An arginine on one of the target's helices marked this site, with a glutamate and a tyrosine to one side and a stretch of nonpolar side chains to the other. The target was an MmcQ/YjbR family DNA-binding protein from Acidobacteriaceae, and the binder was a nanobody. Every structure and outcome here was computed, and none rests on a binding measurement.

Target sequence: MDAERARAFLLKMPHVVETLQWGNNLVFWVGDKAIGGKMFVLIDLDRGDKAIVSYAAGPERYGELLELDGLIPAPYMARIFWVAAGHWGAHKDSDWERELTAAYELTMRKLPPKVVRVLALPAAERKRVVAAARKAAKAKR

Starting nanobody: EVQLVESGGGLVQAGESLRLSCAASGSISEIFIAGWYRQPPGKQREGVAAISLTGDTFYAESVKGRFAISKANAKNTVYLQMNSLRPEDTAVYYCKVTNPIGEYWGQGTQVTVSS

Residues are numbered sequentially along each chain, not by an antibody scheme, and all replacements were in the binder. At the start, the arginine, target R109, formed a salt bridge with binder E30 and lay against binder L53. Binder F32 and P100 covered the helix around target Y104 and E105, while binder I33 and F58 met the nonpolar stretch around target V116.

Trial 1 made F58Y+G102P in the starting design. F58, in CDR2, rested on target P113, V116 and R117, and G102, in CDR3, grazed target P14. By the model, the variant was far less likely to bind. It could not be placed reliably on the target, so its contacts were unknown. The added hydroxyl may have been awkward to bury, or proline may have denied the loop a bend that glycine allowed.

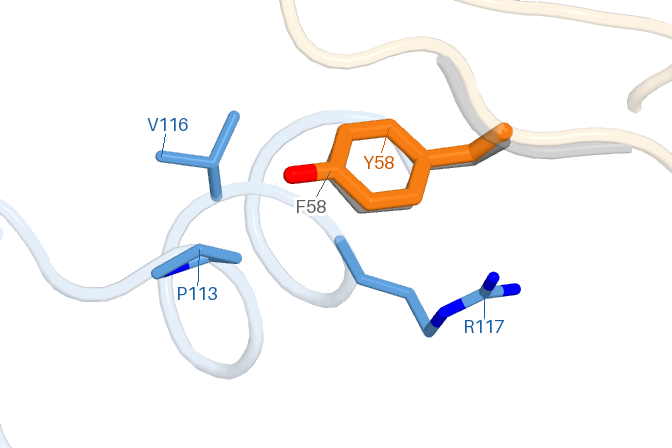
F58Y laid onto the earlier design's pose, with the old side chain gray, the new one orange and target P113, V116 and R117 blue. Dashes in these pictures mark polar contacts in a single prediction; the text counts only contacts that most of the models share.

Trial 2 tested A50L, at a CDR2 alanine that only brushed target A120. Binding became far less likely in the model, and no dependable arrangement of the two proteins emerged. Leucine probably needed more room than this position offered.

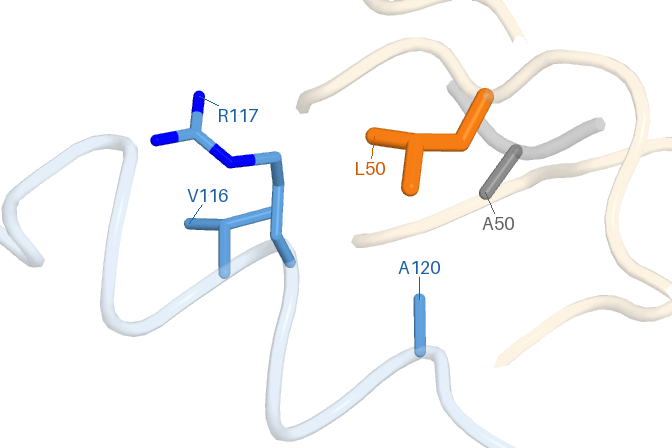
A50L beside target V116, R117 and A120.

In trial 3, F58W+E103Q changed the ring lying on target P113, V116 and R117, along with a CDR3 glutamate lying on target P14. The model rated the pair far less likely to bind and gave no trustworthy complex. Tryptophan may have been too broad for the patch, although the lost charge at binder position 103 could also have mattered.

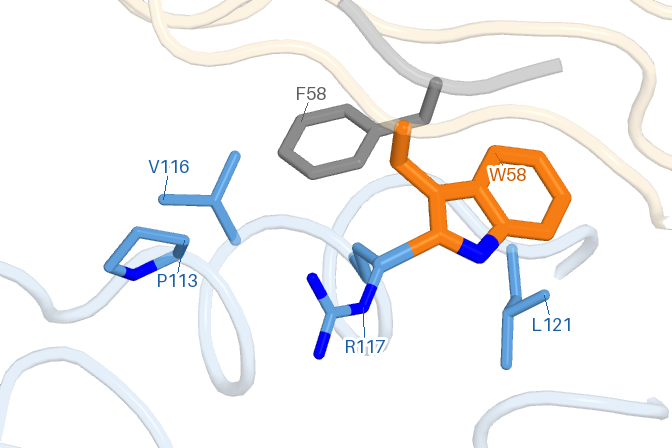
F58W with target P113, V116, R117 and L121.

Trial 4 was I33V, at a CDR1 isoleucine nestled against target V116, L119 and A120. This design was predicted to be far less likely to bind, and its placement was uncertain. Valine is just one carbon smaller, which suggests that the nonpolar patch needed the full reach of isoleucine.

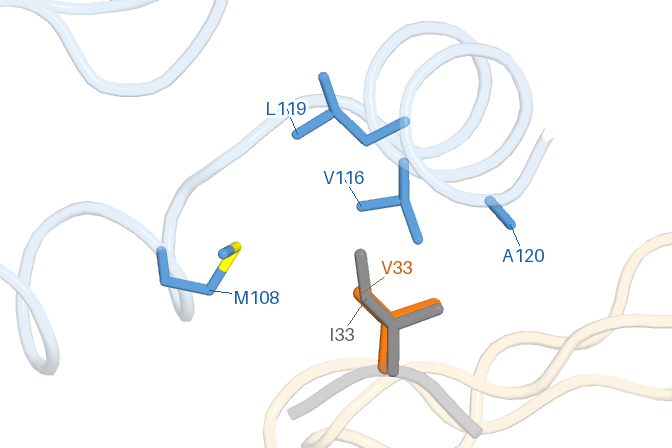
I33V among target M108, V116, L119 and A120.

Trial 5, D56E+E103D, lengthened the acid touching target P113 and shortened the one touching target P14. The result was far less likely to bind, by the model, with no clear binding geometry. Both charges were preserved, so side-chain length or local backbone preference probably mattered at one position or both.

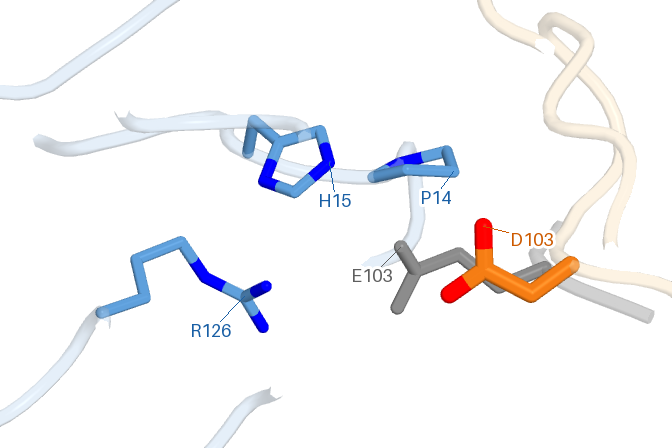
E103D near target P14, H15 and R126.

Trial 6 introduced L53V, where the CDR2 leucine leaned on target R109. The model found this variant far more likely to bind than the start, and it became the best design so far. V53 kept the contact with target R109, which binder F32 and T54 now reached too. Binder I33 gained target M108, while F32 left target Y104. The shorter side chain may have let the neighboring residues settle closer to the helix.

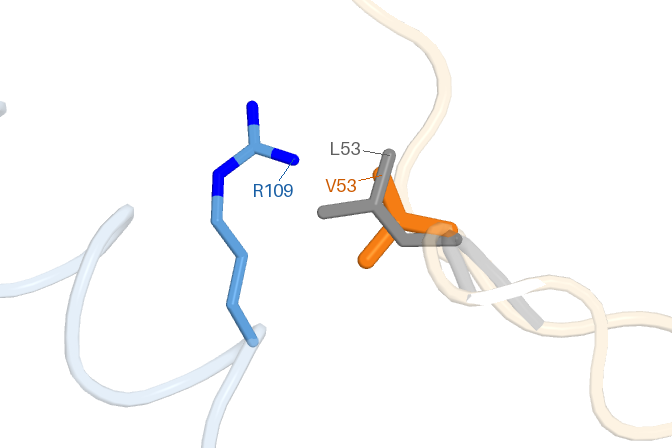
L53V against target R109.

With V53 carried forward, trial 7 made V53D+F58V. The valine had touched target R109, and the phenylalanine target P113, V116 and R117. Predicted binding was far less likely, and the complex was poorly defined. An aspartate near an arginine might form a salt bridge, but any such benefit was perhaps outweighed by lost nonpolar packing at either position.

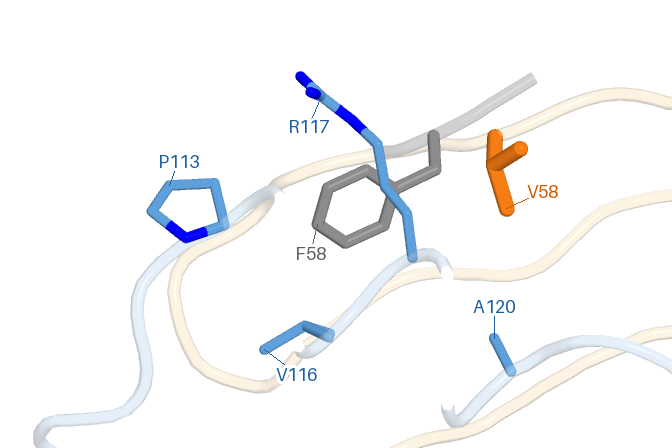
F58V with target P113, V116, R117 and A120.

Trial 8 altered CDR1 with E30L+F32L+I33D. E30 had paired with target R109, F32 had covered target E105, M108 and R109, and I33 had met target M108, V116, L119 and A120. The variant came out far less likely to bind, and the model could not position it with confidence. Burying an aspartate in the nonpolar patch was a plausible cause, as was removing the salt bridge.

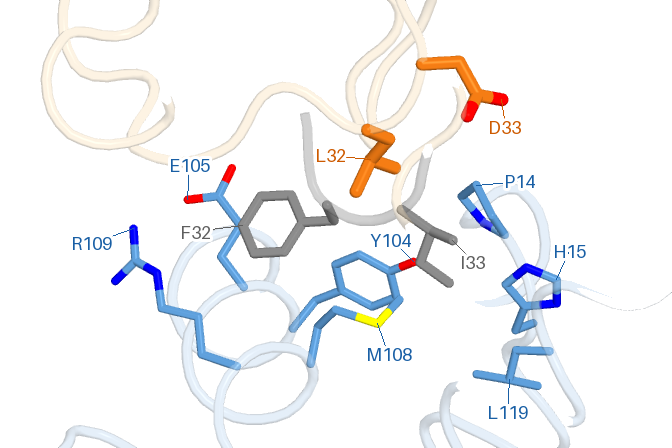
F32L+I33D with surrounding target residues, including Y104, E105, M108, R109 and L119.

Trial 9 combined F32L+T54N. F32 lay across target E105, M108 and R109, and T54 against target R109. By the model, this design was more likely to bind, and both replacements were carried forward. L32 sat on target Y104 and M108, and N54 formed a hydrogen bond to the backbone of target R109. Elsewhere, binder I33 lost target A120, and binder E30 came near the like charge of target E105. The hydrogen bond, the leucine's fit or both apparently outweighed those costs.

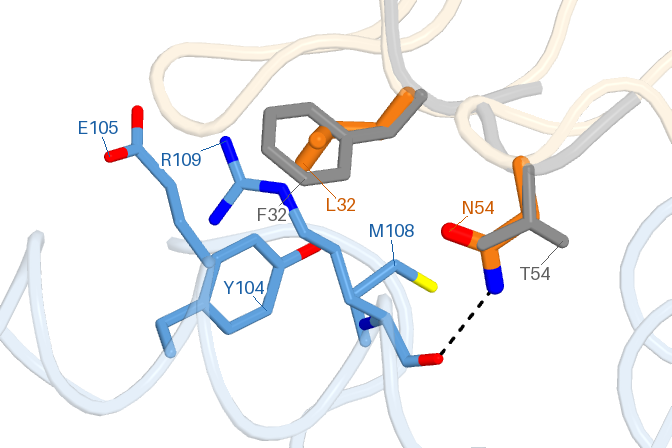
F32L+T54N along target Y104, E105, M108 and R109.

Trial 10 tried P100M, at a CDR3 proline in contact with target T101, Y104 and E105. It left the nanobody less likely to bind in the model than the best design so far. Methionine retained target T101 and Y104 but not E105. A long, flexible side chain may have fitted this helix face less well than a compact one.

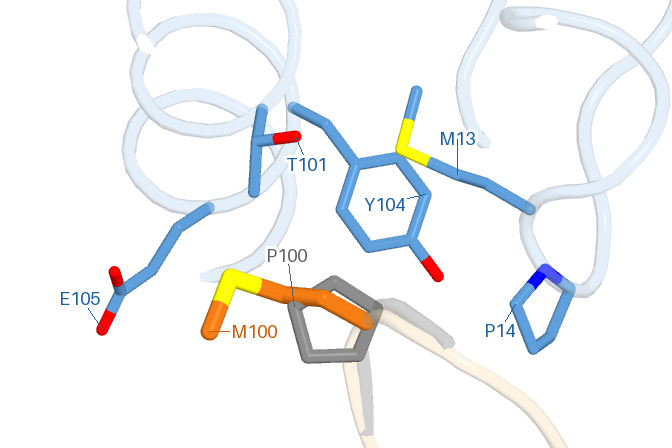
P100M with target M13, P14, T101, Y104 and E105.

In trial 11, L32N+D56G replaced the leucine on target Y104 and M108 and the aspartate on target P113. The model judged binding far less likely and found no convincing placement. An amide may have sat poorly beside target M108, or glycine may have loosened CDR2, but the two effects could not be separated.

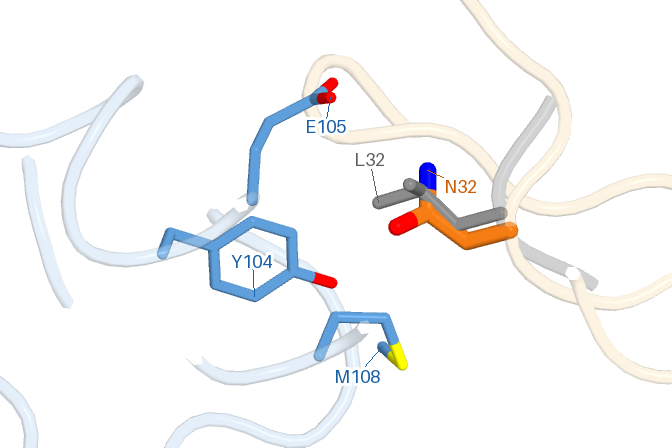
L32N facing target Y104, E105 and M108.

Trial 12 made L32F+D56R, again changing the leucine on target Y104 and M108 and the aspartate on target P113. This variant too was far less likely to bind, by the model. F32 returned to target E105, M108 and R109, R56 stayed against target P113, and binder E30 was no longer close to target E105. Those contacts did not readily explain so large a drop. One possibility is that the new positive charge was unwelcome on a surface bearing target R109 and R117.

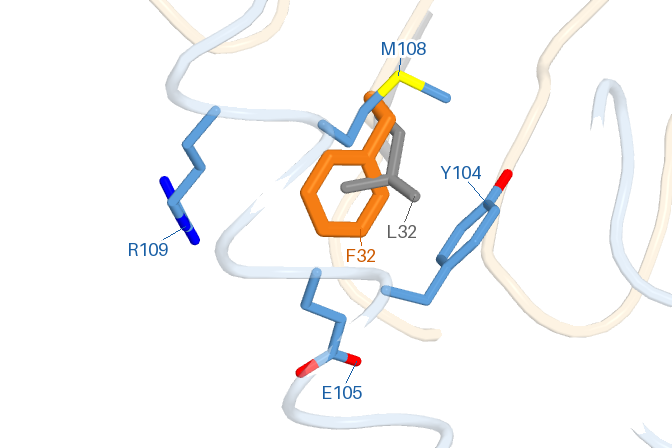
L32F beside target Y104, E105, M108 and R109.

Trial 13 tested L32S+Y59F. The leucine touched target Y104 and M108, whereas the CDR2 tyrosine only skimmed target R117. The variant was predicted to be about as likely to bind as the best design so far and was not kept. S32 held only target M108, and F59 remained peripheral. Binder E30 gained a backbone hydrogen bond to target E105, and binder N54 added packing against target R109. These gains may have offset the smaller side chain, and they cautioned against blaming trial 11 simply on polarity at binder position 32.

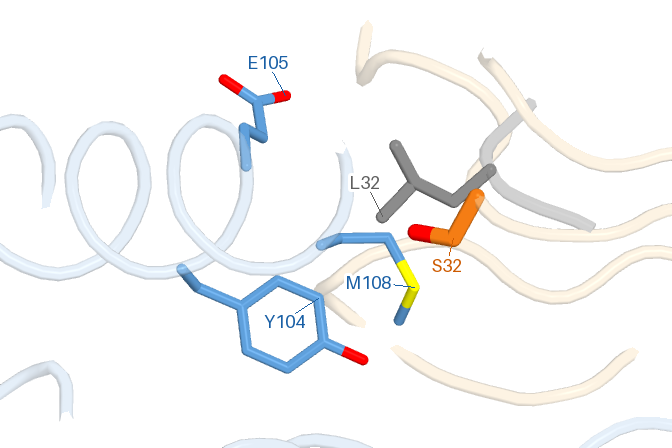
L32S with target Y104, E105 and M108.

Trial 14 changed CDR3 with N99I+P100A+I101R. P100 rested on target T101, Y104 and E105, while N99 made only glancing contact with target P14 and Y104, and I101 with target K12 and P14. Binding was more likely by the model, making this the best design so far. A100 kept target Y104 and E105, I99 grazed target P14, and R101 grazed target K12 and P14. The contacts offered no clear explanation. The loop may have taken a more suitable shape, but no single replacement could be credited.

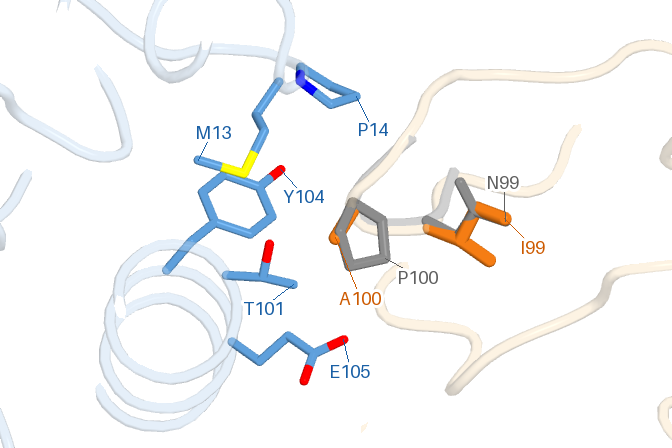
N99I+P100A near target M13, P14, T101, Y104 and E105.

Trial 15 added A50P to that design, at the alanine lightly touching target A120. The modelled likelihood of binding stayed about the same, and alanine was retained. Proline made fuller contact with target A120, but binder I33 lost target L119, perhaps an even trade. Unlike the earlier leucine, proline may have been compact enough to fit.

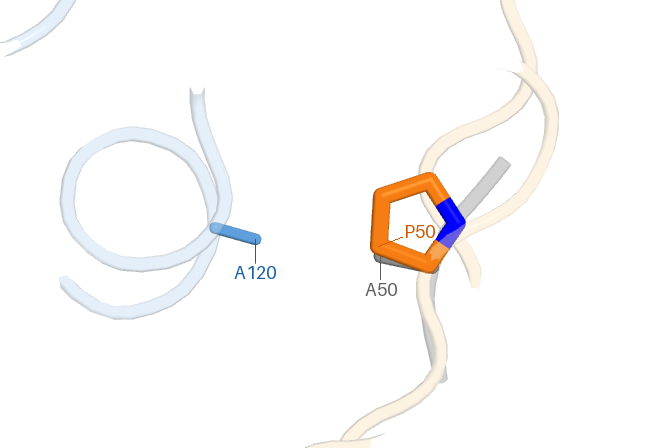
A50P next to target A120.

Trial 16 made S29T+N54Q. S29, in CDR1, scarcely reached target E105, and N54 was hydrogen-bonded to the backbone of target R109. The model found the variant about equally likely to bind, so neither replacement was adopted. T29 remained at the margin and Q54 preserved the hydrogen bond, suggesting that either amide could serve.

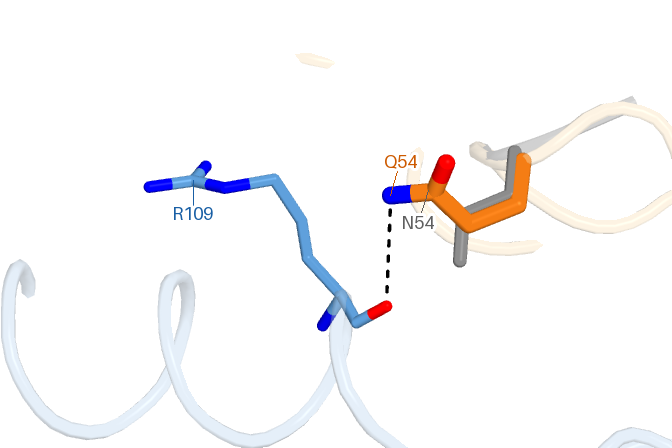
N54Q beside target R109.

Trial 17 was D56S, at the aspartate resting on target P113. Binding was about as likely as before, by the model, and aspartate stayed. Serine made only faint contact with target P113, so neither that packing nor the negative charge seemed essential.

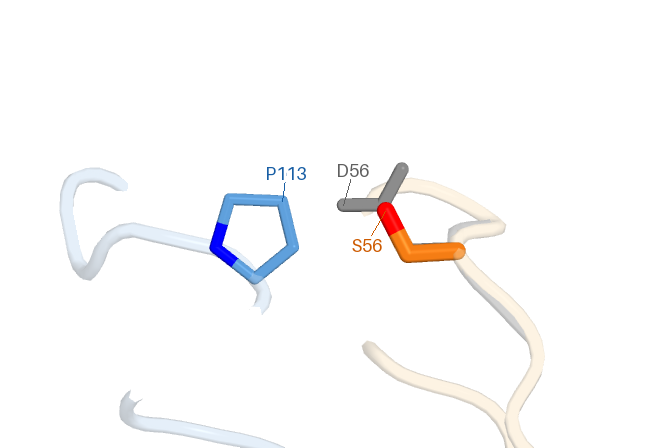
D56S near target P113.

The overall best design came from trial 14 and carried F32L+L53V+T54N+N99I+P100A+I101R. By the model, it was far more likely to bind than the start, and its interface was predicted with confidence.

Final nanobody: EVQLVESGGGLVQAGESLRLSCAASGSISEILIAGWYRQPPGKQREGVAAISVNGDTFYAESVKGRFAISKANAKNTVYLQMNSLRPEDTAVYYCKVTIARGEYWGQGTQVTVSS

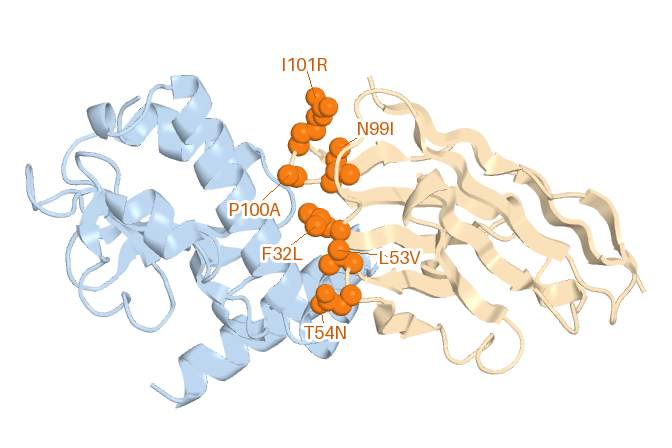
The whole final complex, with the target pale blue, the binder pale orange and the side chains that differ from the start as orange spheres.

Taken together, the predictions favored a binder that fitted closely around target R109. Binder V53 supplied compact nonpolar packing, and L53V was the only replacement to bring a gain when tried alone. An amide at binder position 54 reached the arginine's backbone, and binder E30 supplied the salt bridge, though neither was tested separately. Along target Y104, E105 and M108, the favored design had leucine at binder position 32, where serine was also tolerated in one pairing. Binder position 100 suited a compact alanine or proline.

On the nonpolar stretch around target V116, the predictions favored keeping binder I33 and F58. Even valine fell short at position 33, and every variant that changed F58 fared far worse, although each carried a second replacement. At the edges of the site, binder Y37 hydrogen-bonded to the backbone of target A120, binder T98 and E103 lay on target P14, and E103 also hydrogen-bonded to target H15. The clearest things to avoid in the binder were a shorter side chain at position 33, leucine's bulk at 50 and methionine at 100. Replacing binder E103, or putting glutamate, glycine or arginine at binder position 56, also looked unfavorable, but only on the evidence of combined replacements.